Design review of a minibinder against a ferritin-like diiron protein

The surface covered by the binder was a mostly helical patch of a ferritin-like diiron domain-containing protein from Actinomycetota, where valine and phenylalanine side chains lay among a few charged residues. The binder was a helical miniprotein of 80 residues. All structures and effects on binding described here came from a predictive model, so they are presumably sensible estimates, but none was measured.

Target sequence: MSDDDKMDVEEVLRLLGRALPLQMRSAVLYTWAAGATTGVEYQAVGNKLEGFGNEELDDARRLVEKVVALGGDPTTSVATFDPIESGPAGFSRIIELEEEAAAALHAVIPASGQEPRSEALEHLMEHILMRKHEQIDFLQRVLRGS

Starting binder sequence: SELLEKIKEKIKLLKQELELVKSGEIDTDEGEELYIATLFKAKKLAEALEPYIEGDIEEKINKMTLEEFIDYLEEIVANQ

Predicted starting complex, target first:
Amino acid sequence: MSDDDKMDVEEVLRLLGRALPLQMRSAVLYTWAAGATTGVEYQAVGNKLEGFGNEELDDARRLVEKVVALGGDPTTSVATFDPIESGPAGFSRIIELEEEAAAALHAVIPASGQEPRSEALEHLMEHILMRKHEQIDFLQRVLRGS
Amino acid sequence: SELLEKIKEKIKLLKQELELVKSGEIDTDEGEELYIATLFKAKKLAEALEPYIEGDIEEKINKMTLEEFIDYLEEIVANQ
């Protein structure tokens, strides 16, 4: 196996260390926003955002597992965010934050290399990215329709 | 007024959208999207009607379903 095919484990762990606090934020911000909904928004918006938060939390666990599997020490940091406004402005803000998190995850892929464990890392990144973009697409469709 | 007539027409469209959601003829995910979009439109109409609404609009709508909220806005317009 050539040196070009090997995973750059040190770089992957550095990039995952940047992505993990943003992924934890994803879970926290959706959960917070779900809890902050009131009144007529409560049943539809709150339940949907809570579901997204649960998905993001499960994916955060998978990132922690991957860091450990690669021999790293997963950070306990959670990225901060300001309170999310209700309504369309809130959805727009969530999209911005989730796009930031997606970019951090996407940045891991080039460091993964071309060995069997590289495929597993890429599949994990793609799985999490697919979920985030499905959530983002949902929010964008609501914004376009409102 | 011309503004109130435009709002009345928009309320009619929101009722049609809500009926589409309730019909079950569209996909579940599309129905959720439309329901939330309808809700956001109704809140925007409530902002436009704020001068005609006594009290705190947020307190009032916190006790309503979306259908009740749209009916409430229709009543406000009808009483002007």

The starting design, which was the first baseline, met the target mainly through its second helix. Binder Ile36 lay against target Ala44, Val45, Phe91, Phe138 and Val142, and binder Phe40 sat one turn further along. Binder Glu32, Glu33 and Lys43 formed salt bridges with target Lys48, Arg141 and Glu41, respectively.

Trial 1 changed aspartate 29 to glutamate and phenylalanine 40 to tyrosine, for a large predicted loss. Binder Asp29 had grazed target Lys48 and Phe138, while Phe40 had rested on target Gly87, Pro88, Phe91, Val142 and Ser146. A hydroxyl may have been hard to accommodate in that arrangement, but the variant had no reliable placement to confirm this.

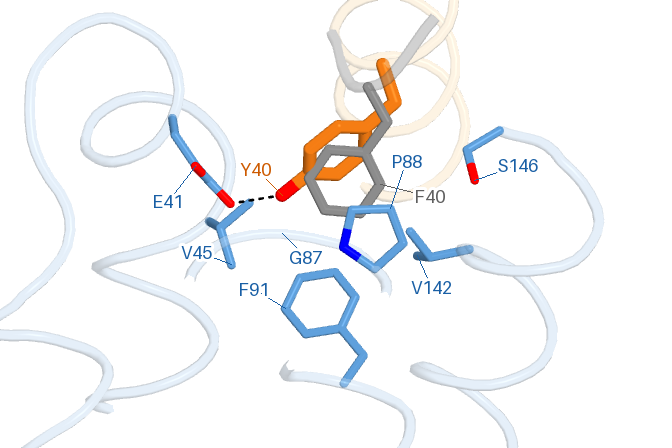
Binder phenylalanine 40 (gray) to tyrosine (orange), with target residues in blue, including Glu41, Pro88, Phe91 and Val142. The close-ups each come from a single predicted structure, whose polar contacts are dashed; the text follows the consensus of the predictions, so the two can differ.

Trial 2 changed isoleucine 36 to threonine and alanine 37 to phenylalanine, and computed binding fell sharply. No dependable complex emerged. Threonine probably weakened the hydrophobic centre, and phenylalanine may have been too large for the spot where binder Ala37 met target Gly145 and Ser146.

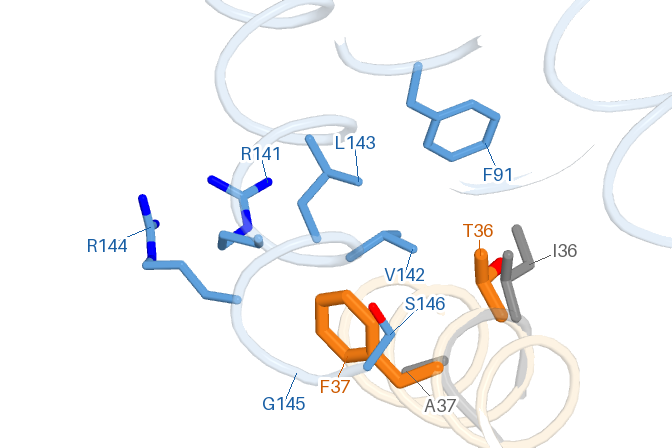
Isoleucine 36 to threonine and alanine 37 to phenylalanine, overlaid on the baseline pose near target Phe91, Val142, Gly145 and Ser146.

Trial 3 changed glutamate 33 to arginine and methionine 64 to tyrosine, giving a predicted gain and a new baseline. Binder Arg33 still lay on target Phe138, Arg141 and Val142, but the salt bridge to Arg141 became a pairing of like charges. Tyr64, in a binder loop, brushed target Gly39 and Val40, much as methionine had brushed Val40. Binder Ala37 also lost its packing against target Gly145, as did binder Asn62 against target Gly39. These contacts did not explain the gain.

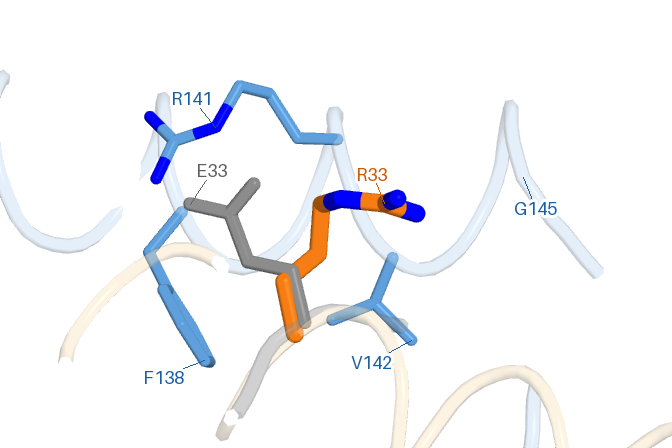
Glutamate 33 to arginine, beside target Phe138, Arg141 and Val142.

Trial 4 combined aspartate 29 to glutamate, alanine 37 to asparagine, leucine 39 to glutamine and phenylalanine 40 to lysine. The set was predicted to destabilize the complex severely, leaving the binder's position uncertain. Binder Leu39 had covered target Val40 and Glu41, so polar replacements for both it and Phe40 plausibly removed too much nonpolar surface.

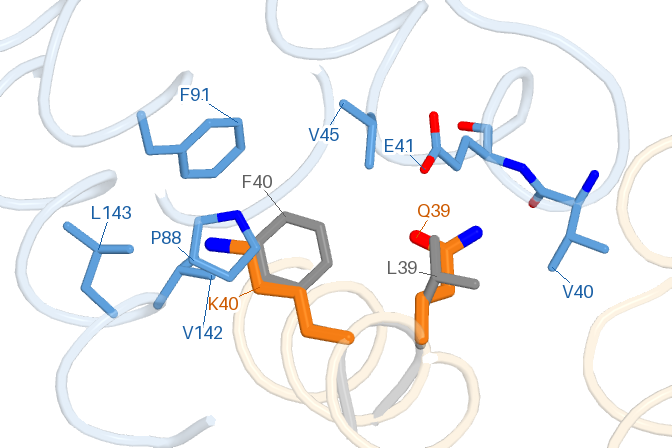
Phenylalanine 40 to lysine and leucine 39 to glutamine, superimposed on the baseline pose near target Val40, Glu41, Phe91 and Val142.

Trial 5 repeated aspartate 29 to glutamate and phenylalanine 40 to tyrosine on the newer baseline, and computed binding went far down. Here binder Asp29 had formed salt bridges with target Lys48 and Arg141 and leaned on Phe138. The longer acid or the added hydroxyl could have upset that fit, though no trustworthy structure showed which.

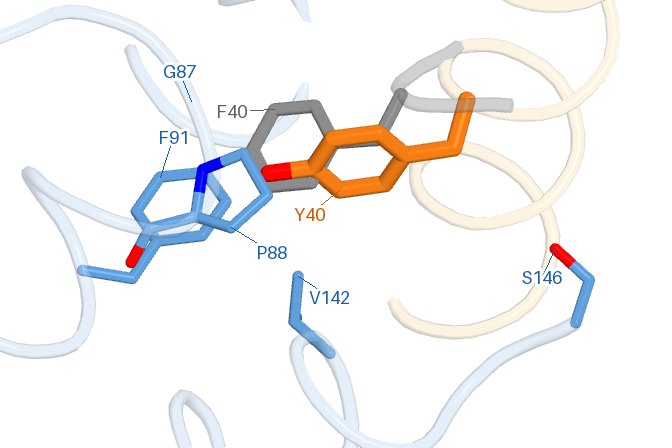
Phenylalanine 40 to tyrosine, with target Gly87, Pro88, Phe91, Val142 and Ser146.

In trial 6, arginine 33 to tyrosine and phenylalanine 40 to tyrosine made the modelled interface deteriorate greatly. Both original side chains had touched target Val142, so the substitutions altered two sides of one hydrophobic patch. The variant could not be placed with confidence, and the cause remained open.

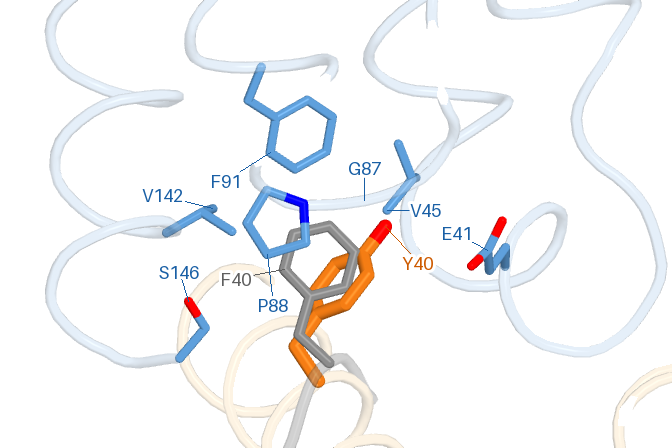
Phenylalanine 40 to tyrosine, among target Glu41, Val45, Pro88, Phe91 and Val142.

Trial 7 introduced aspartate 29 to glutamate, arginine 33 to glutamine, lysine 41 to tyrosine and asparagine 62 to leucine. A large predicted loss followed, with no settled binding mode. Binder Lys41 had hydrogen bonded to the backbone of target Gly145, and Asn62, in the binder's third helix, to target Thr38. A leucine side chain cannot make such a bond, which was one of several possible costs.

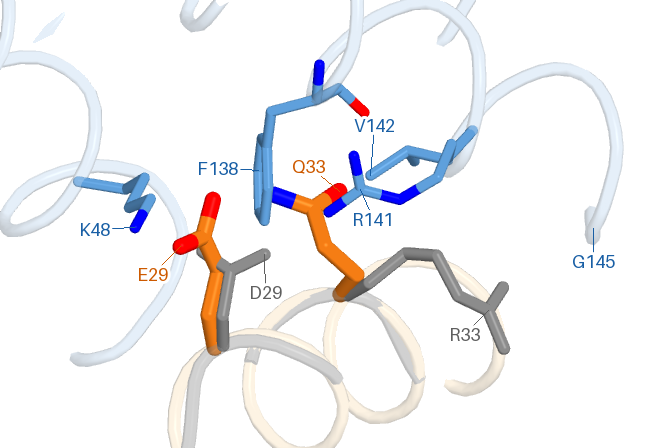
Arginine 33 to glutamine and aspartate 29 to glutamate, overlaid on the baseline pose near target Lys48, Phe138 and Arg141.

Trial 8 changed isoleucine 36 to valine and leucine 66 to aspartate, and computed binding dropped steeply. No reliable geometry remained to inspect. Valine shortened a central side chain, while aspartate put a charge where Leu66, in the binder's fourth helix, had covered target Val40. Either could have weakened the hydrophobic packing.

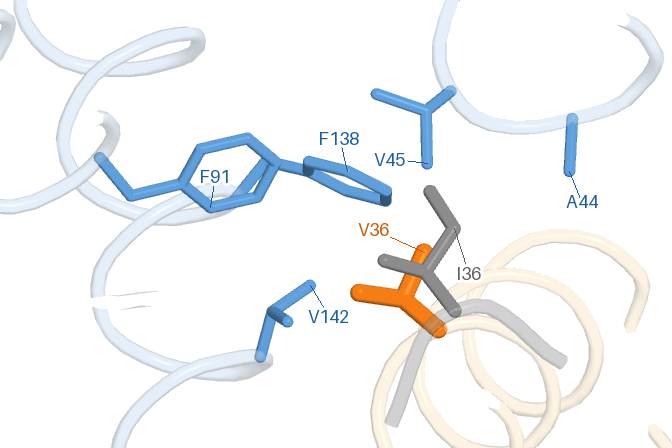
Isoleucine 36 to valine, set on the baseline pose among target Ala44, Val45, Phe91, Phe138 and Val142.

Trial 9 changed aspartate 29 to threonine, tyrosine 35 to tryptophan, leucine 39 to phenylalanine and phenylalanine 40 to proline. The predicted loss was large, and the pose was unresolved. Proline removed an aromatic contact and probably distorted the main binding helix. The bigger rings at binder positions 35 and 39 may also have crowded target Ala44 and Val40, which their predecessors had touched.

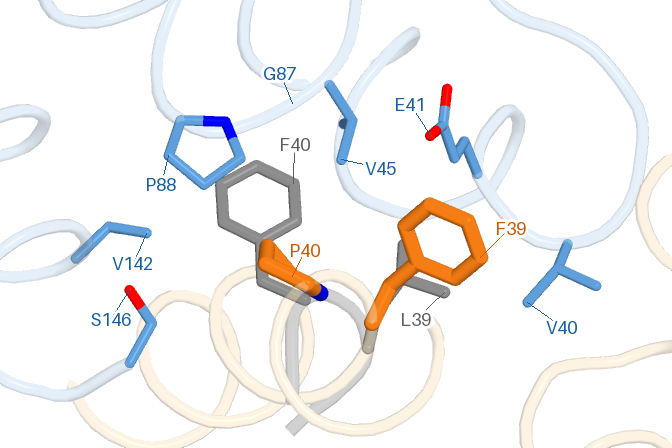
Phenylalanine 40 to proline and leucine 39 to phenylalanine, superimposed on the baseline pose near target Val40, Glu41, Pro88 and Val142.

Trial 10, arginine 33 to aspartate with tyrosine 64 to leucine, was predicted to destabilize the complex strongly. An acid might seem a natural partner for target Arg141, yet no convincing complex formed in the model. Aspartate may have been too short to cover target Phe138 and Val142 as arginine had, although the loss of binder Tyr64's light contacts could also have mattered.

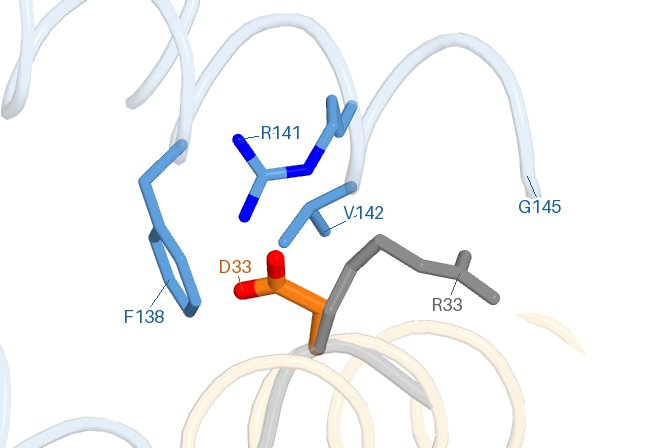
Arginine 33 to aspartate, overlaid on the baseline pose beside target Phe138, Arg141 and Val142.

Trial 11 combined isoleucine 36 to leucine, alanine 37 to serine, asparagine 62 to glutamate and leucine 66 to arginine. The modelled interface deteriorated badly, and the binder had no clear placement. As in trial 8, binder Ile36 was reshaped while a charge arrived beside target Val40, so these two likely costs could not be separated from each other or from the other substitutions.

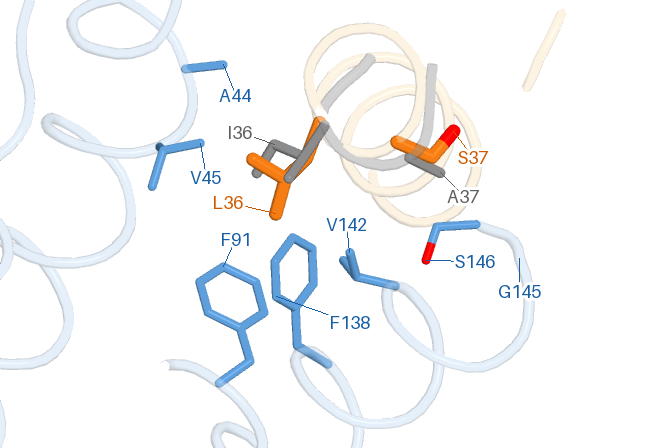
Isoleucine 36 to leucine and alanine 37 to serine, set on the baseline pose near target Val45, Phe138, Val142 and Ser146.

Trial 12 changed aspartate 29 to glutamate, arginine 33 to tyrosine, leucine 39 to valine and phenylalanine 40 to tyrosine. Computed binding went up, and all four entered the baseline. Binder Glu29 kept only the salt bridge to target Arg141, while Tyr33 covered target Phe138, Arg141 and Val142 without arginine's like charge. Binder Val39 retained leucine's partners. Binder Tyr40 left target Gly87 and Phe91, met Val45 and Glu41, and hydrogen bonded to the latter. Binder Ile36 also lost contact with target Phe91.

Three of these substitutions had appeared in the predicted losses of trials 5 and 6. The smaller Val39 may have let the helix settle so that Tyr40 found a polar partner, but it was never tested alone, and the gain belonged to the combination.

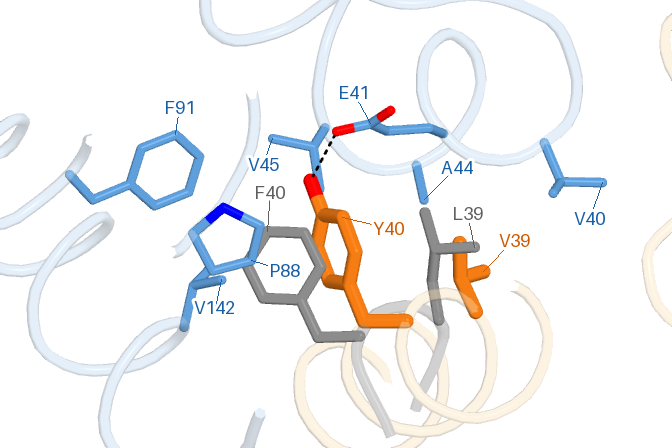
Phenylalanine 40 to tyrosine and leucine 39 to valine, with target Val40, Glu41, Val45, Pro88 and Val142.

Trial 13 changed glutamate 32 to aspartate and tyrosine 40 to phenylalanine, producing a large predicted loss. The shorter binder Asp32 gave up the salt bridge to target Lys48. Binder Phe40 kept much of the ring's packing but could not hydrogen bond to target Glu41, and the bond from binder Asn62 to target Thr38 also disappeared. The loss of these polar links was a plausible cause.

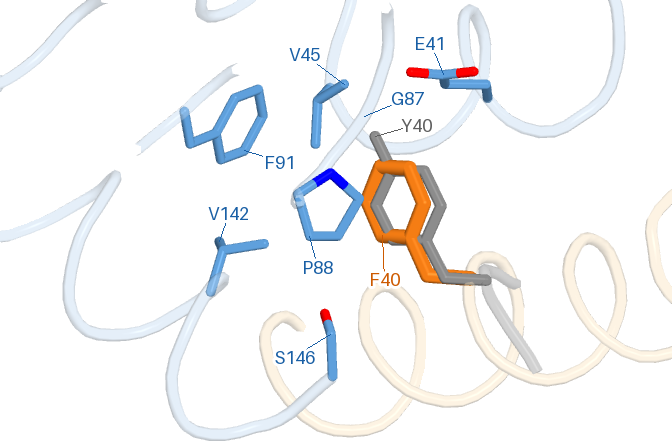
Tyrosine 40 to phenylalanine, among target Glu41, Val45, Gly87, Pro88 and Val142.

In trial 14, alanine 37 to arginine and valine 39 to alanine sent computed binding sharply down. The binder's position became unreliable. Arginine may not have fitted where binder Ala37 approached target Gly145, and alanine at 39 offered less surface to target Val40 and Glu41.

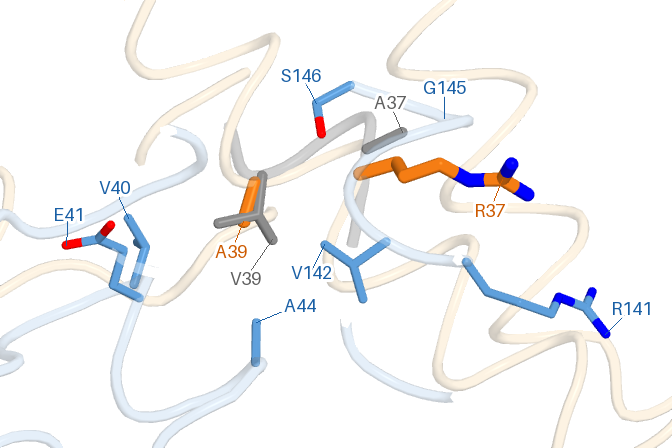
Valine 39 to alanine and alanine 37 to arginine, near target Val40, Glu41, Gly145 and Ser146.

Trial 15 changed lysine 43 to leucine and isoleucine 57 to asparagine. The pair was predicted to stabilize the complex and was carried forward. Binder Leu43 lost lysine's salt bridge to target Glu41 but still lay against that residue and now reached target Val40, which suggested that nonpolar coverage was worth more here than the charge pair. Binder loop position 57 had no lasting target contact before or after, though an indirect effect was possible. Elsewhere, binder Tyr64 gained a backbone hydrogen bond to target Gln43, while binder Ile36 lost contact with target Ala44.

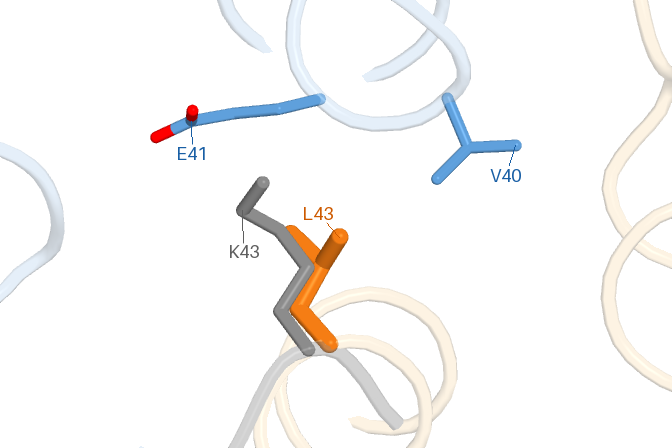
Lysine 43 to leucine, beside target Val40 and Glu41.

Trial 16 changed glutamate 32 to aspartate and threonine 38 to isoleucine, and the modelled interface improved, so both were kept. The contacts did not account for this: the salt bridge from binder position 32 to target Lys48 vanished, and neither side chain at binder position 38 engaged the target consistently. The tolerance of Asp32 here pointed to the removal of Tyr40 as the likelier problem in trial 13, although the backgrounds differed.

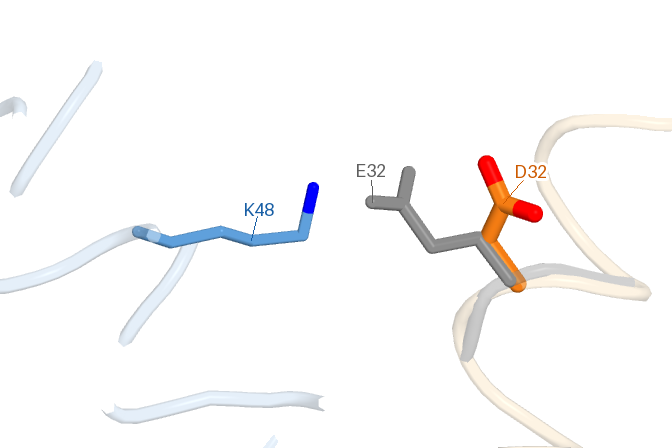
Glutamate 32 to aspartate, shown with target Lys48.

The design from trial 16 was the best overall, carrying the substitutions retained through trials 3, 12, 15 and 16. It showed a large predicted gain over the start, and its interface was modelled with confidence.

Final binder sequence: SELLEKIKEKIKLLKQELELVKSGEIDTEEGDYLYIAIVYKALKLAEALEPYIEGDNEEKINKYTLEEFIDYLEEIVANQ

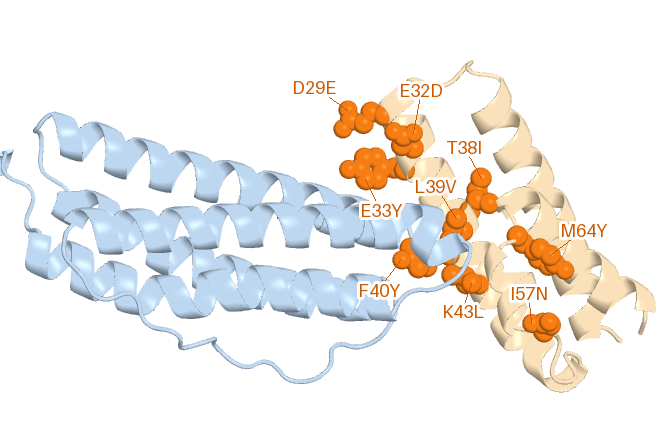
The whole final complex, with the target in pale blue, the binder in pale orange and the side chains that differ from the start as orange spheres.

The predictions favored a helix that laid hydrophobic side chains across target Val45, Phe138 and Val142. Binder Ile36 sat at the centre, flanked by Tyr33 against target Phe138 and Arg141 and by Tyr40, whose hydroxyl could bond to target Glu41. These tyrosines were favored only in designs that also had Glu29 and Val39. Target Val40 was best served by a nonpolar cover of binder Val39, Leu43, Leu66 and Phe69. At the edges, binder Glu29 and Glu30 paired with target Arg141, and binder Asn62 and Tyr64 made backbone hydrogen bonds to target Gln43, while a salt bridge to target Lys48 appeared dispensable.

The predictions disfavored variants that replaced binder Ile36, enlarged Ala37, put a charge at 66, placed aspartate or glutamine at 33, used alanine, glutamine or phenylalanine at 39, or put lysine or proline at 40. Each of those changes came with others, so none was established as a cause alone. Neighbouring positions on the binding helix were best judged together, since substitutions that gave predicted losses in pairs were favored as part of a larger set.